Student: The target is a bacterial nucleotidyltransferase.

Target sequence: MKNTILISKDFREFAELLEKNGVKYLIIGGFAVNFHGYPRYTKDIDIWIMIGEANIHKLLSALNGFGFGSLGLKAEDFFNTENIVQLGYEPNRIDLLVSVDGLNFDEAYAKKNVYEIDGVKLNFLSIDDLITAKDTSARPQDLADSDFLKKLKEKSKKK

Starting minibinder: MYARIDGDPIYRRLMRRYLAIEAEGRYTFEVVAIQYRRTGRLLRLIVLQTDRRGRSELHIHDN

Predicted starting complex, target first:
Amino acid sequence: MKNTILISKDFREFAELLEKNGVKYLIIGGFAVNFHGYPRYTKDIDIWIMIGEANIHKLLSALNGFGFGSLGLKAEDFFNTENIVQLGYEPNRIDLLVSVDGLNFDEAYAKKNVYEIDGVKLNFLSIDDLITAKDTSARPQDLADSDFLKKLKEKSKKK
Amino acid sequence: MYARIDGDPIYRRLMRRYLAIEAEGRYTFEVVAIQYRRTGRLLRLIVLQTDRRGRSELHIHDN
Repeated sequence: MKNTILISKDFREFAELLEKNGVKYLIIGGFAVNFHGYPRYTKDIDIWIMIGEANIHKLLSALNGFGFGSLGLKAEDFFNTENIVQLGYEPNRIDLLVSVDGLNFDEAYAKKNVYEIDGVKLNFLSIDDLITAKDTSARPQDLADSDFLKKLKEKSKKK
Repeated sequence: MYARIDGDPIYRRLMRRYLAIEAEGRYTFEVVAIQYRRTGRLLRLIVLQTDRRGRSELHIHDN
């Protein structure tokens, strides 16, 4: 998947801080769809954070280094699987979530796709898990994404 | 995979209010953080107000 995915300077800095602090995470949603080869419009960057005391404290350290330490975010804000924390400004806001229906984090993380862009490593949800998550969610856009991704997989296998 | 905050009526009302005030030209407003339920229901909105002199103030809206 060689699509030109432009990452903002803010997102690059955030990703570097996540890696520096040892945060386990996976990029999901529309940005992951773009990375796997479907260049449809997406506005926000969705990041799935592994739930867990140690990982969340590492995330809070990364957020402090990114300049969000004064916002009063606490570990408890990330232990509720129903909560989403959105950070930053346009053009790309960053959504942090700790649960993806239909997936287990440890299993998804073992299958991750690691891509390097401009010297920064990014951890992407695998195409198979992205399809599973989209099918489980079953919203119209999610099903459209899933259908496109399935066709991309089939084209890759015909070689 | 989850509802986006953009559809929440409380969020929409707050953003319309900030946009109207910004149009008056005395302040700029930037959303710096949002906490919300995956259903799309707003929990907390944090907005940075900046005046023409560059002075900043945080506005916190709990729902």

All structures, and all verdicts on whether binding rises, falls or holds, are computed rather than measured.

What happens with M to S at position 1 and I to Y at position 34 of the binder?

Tutor: This mutant is far inferior by the score. Originally, the binder's terminal M1 rests against target I28, A133 and S137, while its strand residue I34 pairs backbones with target Q86. The mutant cannot be placed reliably, so contacts cannot show which mutation is responsible. The starting design remains the template.

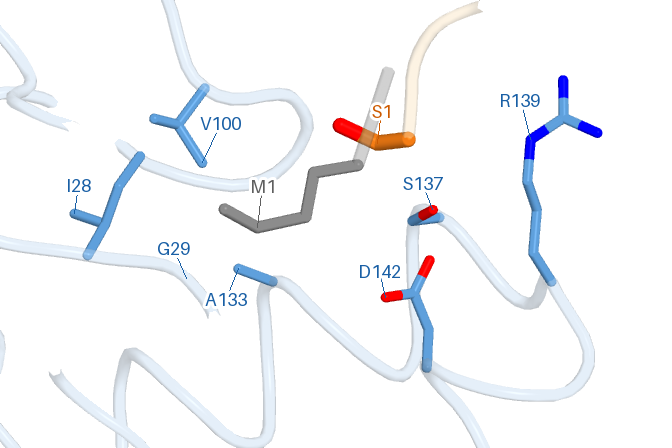
M to S at position 1 near target I28, A133 and S137, with the old side chain gray, the new one orange and target residues blue. In every panel, a dashed line is a polar contact in that particular model; a bond that most other predictions lack is treated as absent in the text.

Student: What about I to P at position 34 with Y to F at position 36?

Tutor: It is also far inferior by the score, and its placement is uncertain. Binder I34 and Y36 normally form backbone hydrogen bonds with target Q86 and I84. Proline lacks an amide hydrogen and could disrupt that pairing, though its effect is not isolated.

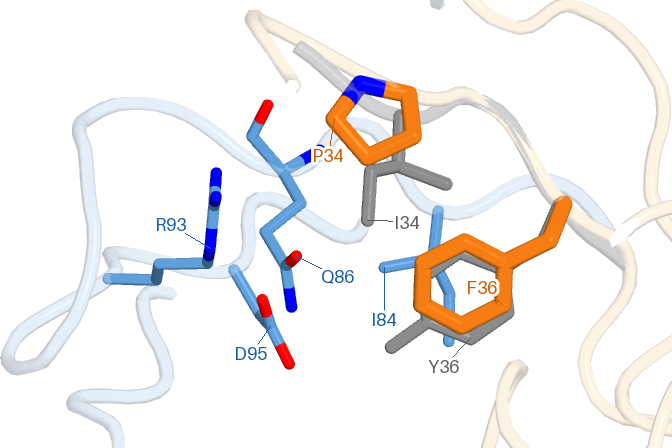
I to P at position 34 and Y to F at position 36, near target I84, Q86 and D95.

Student: And I to Y at position 34 with Q to L at position 35?

Tutor: By the score, that is inferior. Binder Y34 keeps its backbone pairing and adds a hydrogen bond to target Q86. Leucine replaces a hydrogen bond to target D77 with packing against D77 and N83. Binder M1 also loses contacts, leaving the cause unclear.

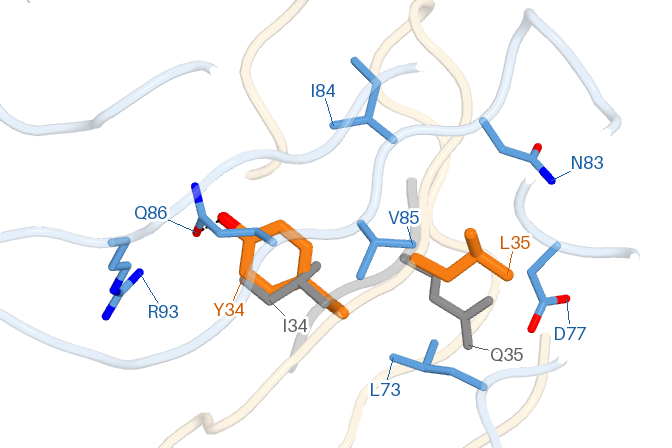
I to Y at position 34 and Q to L at position 35, near target D77, N83 and Q86.

Student: What does Y to F at position 36 do alone?

Tutor: It scores about level with the template. Phenylalanine keeps the backbone pairing and packing with target I84 but loses the hydrogen bond to target D95, suggesting that the hydroxyl is dispensable. The template retains tyrosine.

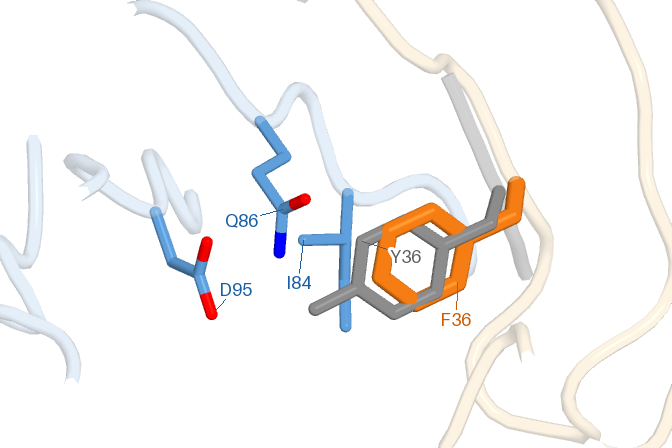
Y to F at position 36, beside target I84, Q86 and D95.

Student: How about R to L at position 4?

Tutor: The mutant is inferior by the score. In the binder's opening loop, R4 forms salt bridges with target D46 and D95. Leucine finds no lasting contact, and binder M1 loses interactions too. This acidic patch appears to favor a positive partner.

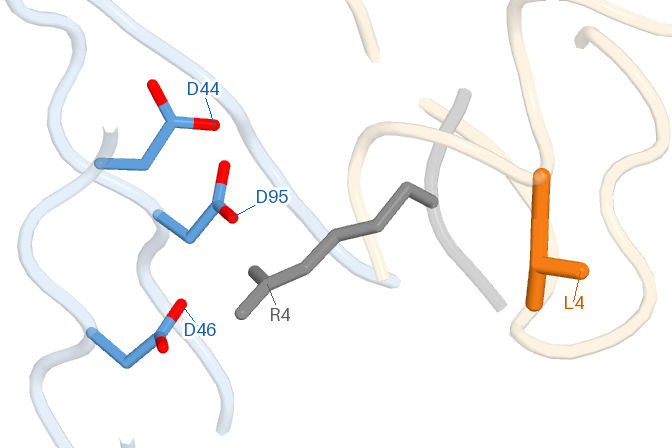
R to L at position 4, near target D44, D46 and D95.

Student: And R to Y at position 37?

Tutor: Tyrosine is inferior by the score. The binder's strand residue R37 hydrogen-bonds to target N83, whereas tyrosine only grazes target E82 and N83. A flexible polar side chain probably reaches this site more easily than a rigid ring.

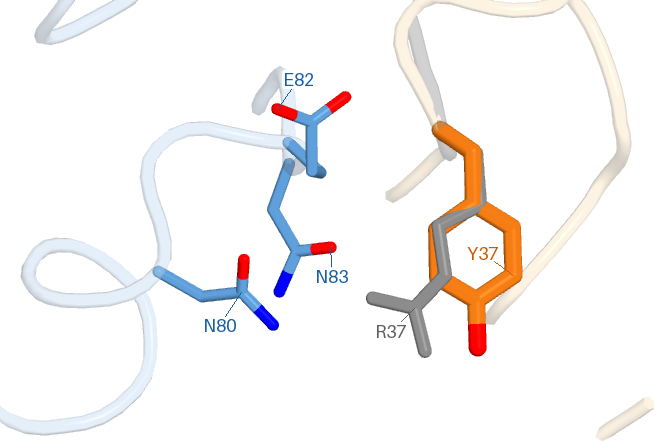
R to Y at position 37, near target N80, E82 and N83.

Student: What comes of M to W at position 1?

Tutor: It proves inferior by the score. Tryptophan still contacts target I28 and A133 and adds G29, while its backbone hydrogen bond shifts from target D142 to S137. Binder Y2 loses packing against target D46, so the bulky ring may unsettle its neighbor.

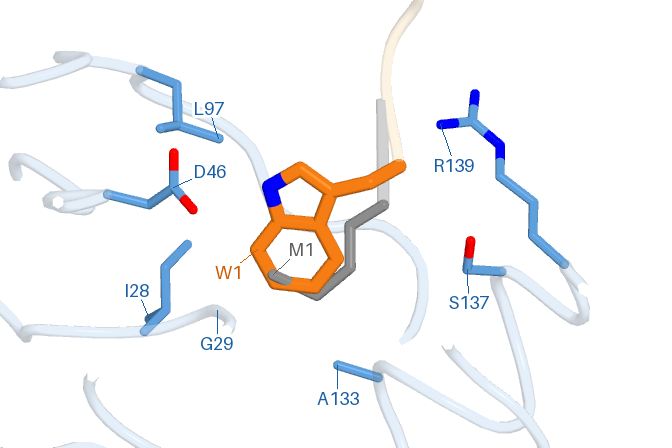
M to W at position 1, among target I28, G29, A133 and S137.

Student: How does Q to I at position 35 fare?

Tutor: It is superior by the score and becomes the template. Isoleucine gives up the hydrogen bond to target D77 and instead lies against target L73 and D77. The added nonpolar contact may help, as may the preference of beta-branched residues for strands.

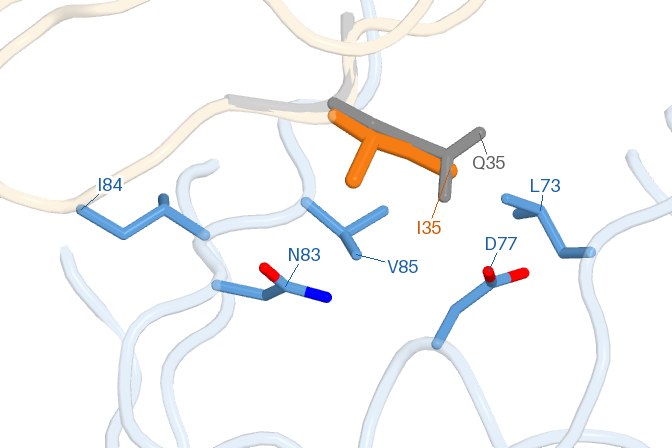
Q to I at position 35, near target L73, D77 and V85.

Student: What about I to Q at position 35, Y to W at position 36 and R to T at position 37?

Tutor: Together they are inferior by the score. Glutamine regains its bond to target D77 but leaves L73. Tryptophan contacts target I84 and Q86 without bonding to D95, and threonine loses the bond to target N83. Undoing the isoleucine probably contributes, but the effects cannot be separated.

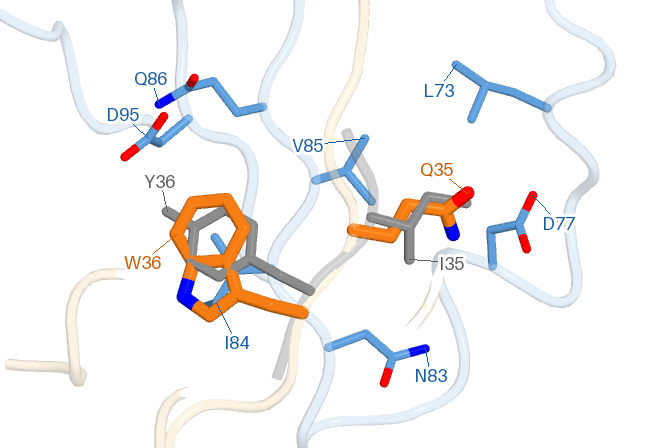
I to Q at position 35 and Y to W at position 36, near target D77, I84 and Q86.

Student: And A to R at position 3 with A to L at position 33?

Tutor: This pair is superior by the score, and both enter the template. Binder position 3 only brushes target R139 with either residue. On the strand, leucine reaches target F68, L71 and L73, a hydrophobic patch that alanine scarcely meets. That is a plausible cause, though not an isolated one, and binder D6 also gains a salt bridge with target R93.

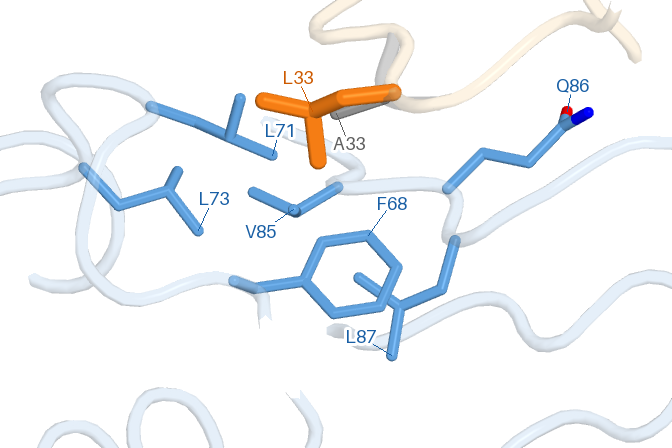
A to L at position 33, beside target F68, L71 and L73.

Student: What happens with E to Q at position 30, L to A at position 33 and I to Q at position 35?

Tutor: The result is far inferior by the score. Binder position 30 has no persistent target contact before or after. Alanine gives up the packing against target F68, L71 and L73, while binder Q35 bonds to target D77 and contacts L73. The loss fits a need to cover the hydrophobic patch, although the mutations act together.

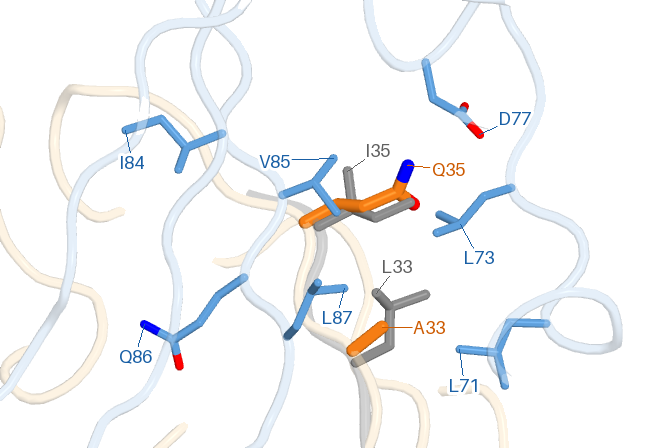
L to A at position 33 and I to Q at position 35, near target L71, L73 and D77.

Student: How about V to R at position 31?

Tutor: Arginine is superior by the score and joins the template. Valine at this strand position only skims target G88 and Y89. Arginine hydrogen-bonds to the backbone of target F66 and lies along G67, F68 and L71. Its length and polar tip seem to outweigh the packing that binder V32 loses there.

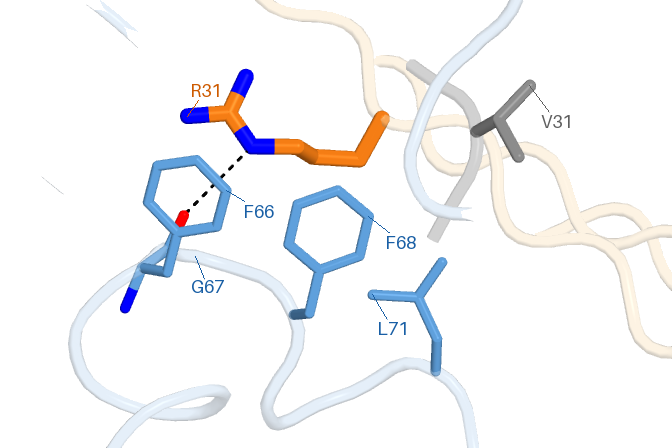
V to R at position 31, near target F66, G67, F68 and L71, with the old binder overlaid on the new pose.

Student: And Y to H at position 2?

Tutor: The score is essentially unchanged, so tyrosine stays. In this loop, histidine preserves contact with target I84 and hydrogen bonds to D95 and R139, but loses target D46 and L97. A smaller polar ring apparently suffices.

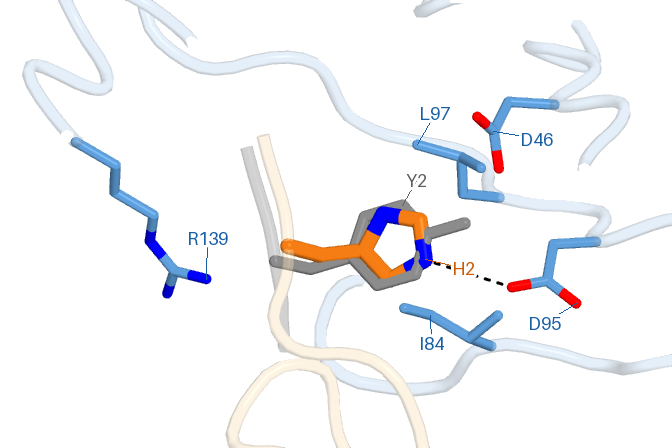
Y to H at position 2, near target D46, I84, D95 and L97.

Student: What about I to V at position 5, F to I at position 29 and I to T at position 34?

Tutor: By the score this mutant is superior, and it becomes the template. Binder positions 5 and 29 remain at the fringe of the interface. Threonine keeps the backbone pairing with target Q86 but loses the packing, while Y11 on the binder's helix gains a hydrogen bond to that glutamine. These contacts do not clearly explain the gain, and no single mutation can take credit.

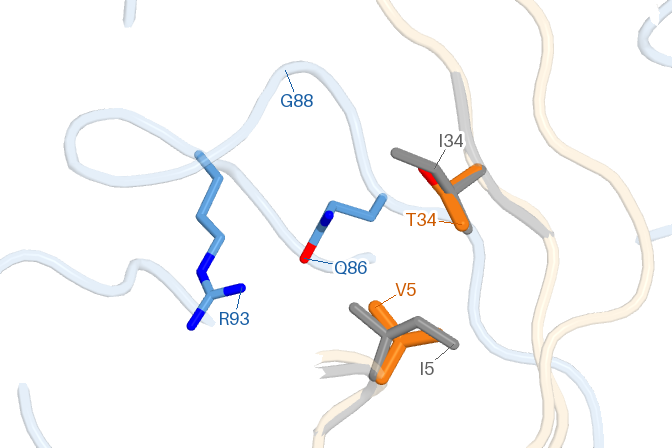
I to V at position 5 and I to T at position 34, near target Q86, G88 and R93.

Student: What does L to I at position 19 do?

Tutor: It is comparable by the score, and the template keeps leucine. Either side chain reaches from the binder's helix to target Y89, so their similar size and hydrophobicity probably make them interchangeable here.

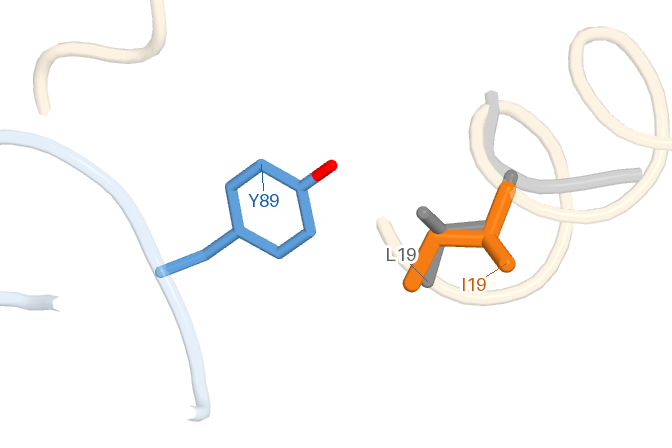
L to I at position 19, beside target Y89.

Student: And Y to D at position 36?

Tutor: Aspartate is far inferior by the score. The backbone pairing and packing with target I84 disappear, as does the bond to D95, leaving only a faint contact with target E82. Since phenylalanine is tolerated, the likely problems are losing the ring and bringing negative charge near acidic target residues.

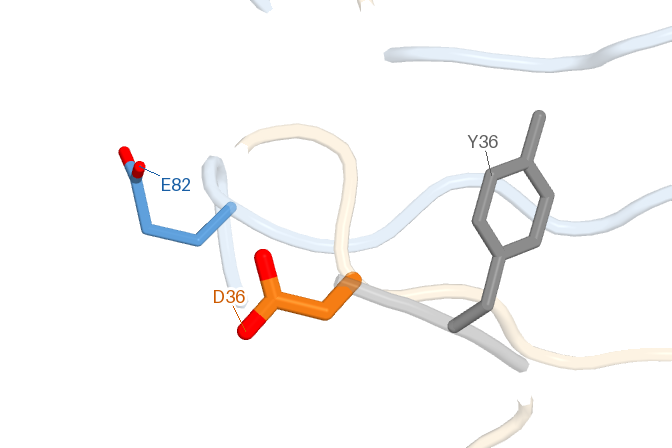
Y to D at position 36, near target E82, with the old binder overlaid on the new pose.

Student: Which design is best overall?

Tutor: The current template, which is far superior to the start by the score and has a confidently predicted interface. Its new residues are R3, V5, I29, R31, L33, T34 and I35.

Final sequence: MYRRVDGDPIYRRLMRRYLAIEAEGRYTIERVLTIYRRTGRLLRLIVLQTDRRGRSELHIHDN

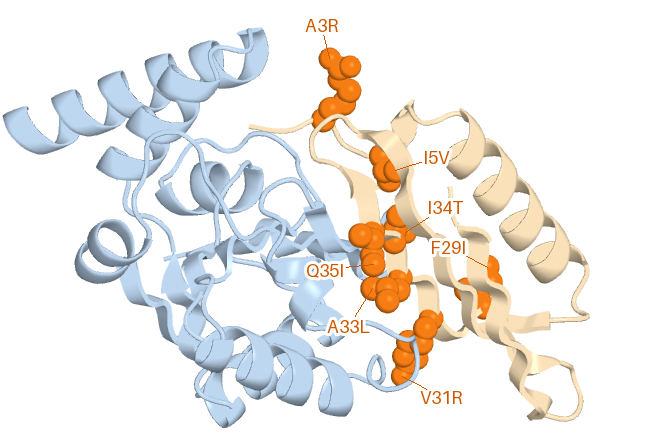
The final complex, with the target pale blue, the binder pale orange and side chains that differ from the start as orange spheres.

Student: What does this target want from a binder?

Tutor: The predictions favor a strand whose backbone, at binder positions 32, 34, 36 and the adjoining 38, pairs with target G88, Q86, I84 and E82. Along it, they favor arginine at 31 reaching the target backbone near G67, leucine at 33 covering target F68, L71 and L73, and isoleucine at 35. Position 36 suits tyrosine or phenylalanine against target I84, and 37 suits arginine bonding to target N83.

In the binder's opening loop, they favor methionine over tryptophan at 1, a polar ring at 2, and arginine at 4 facing target D44, D46 and D95.

They disfavor leucine at 4, aspartate at 36 and tyrosine at 37. Proline or tyrosine at 34 and alanine at 33 also look best avoided, though that evidence comes only from combined mutations.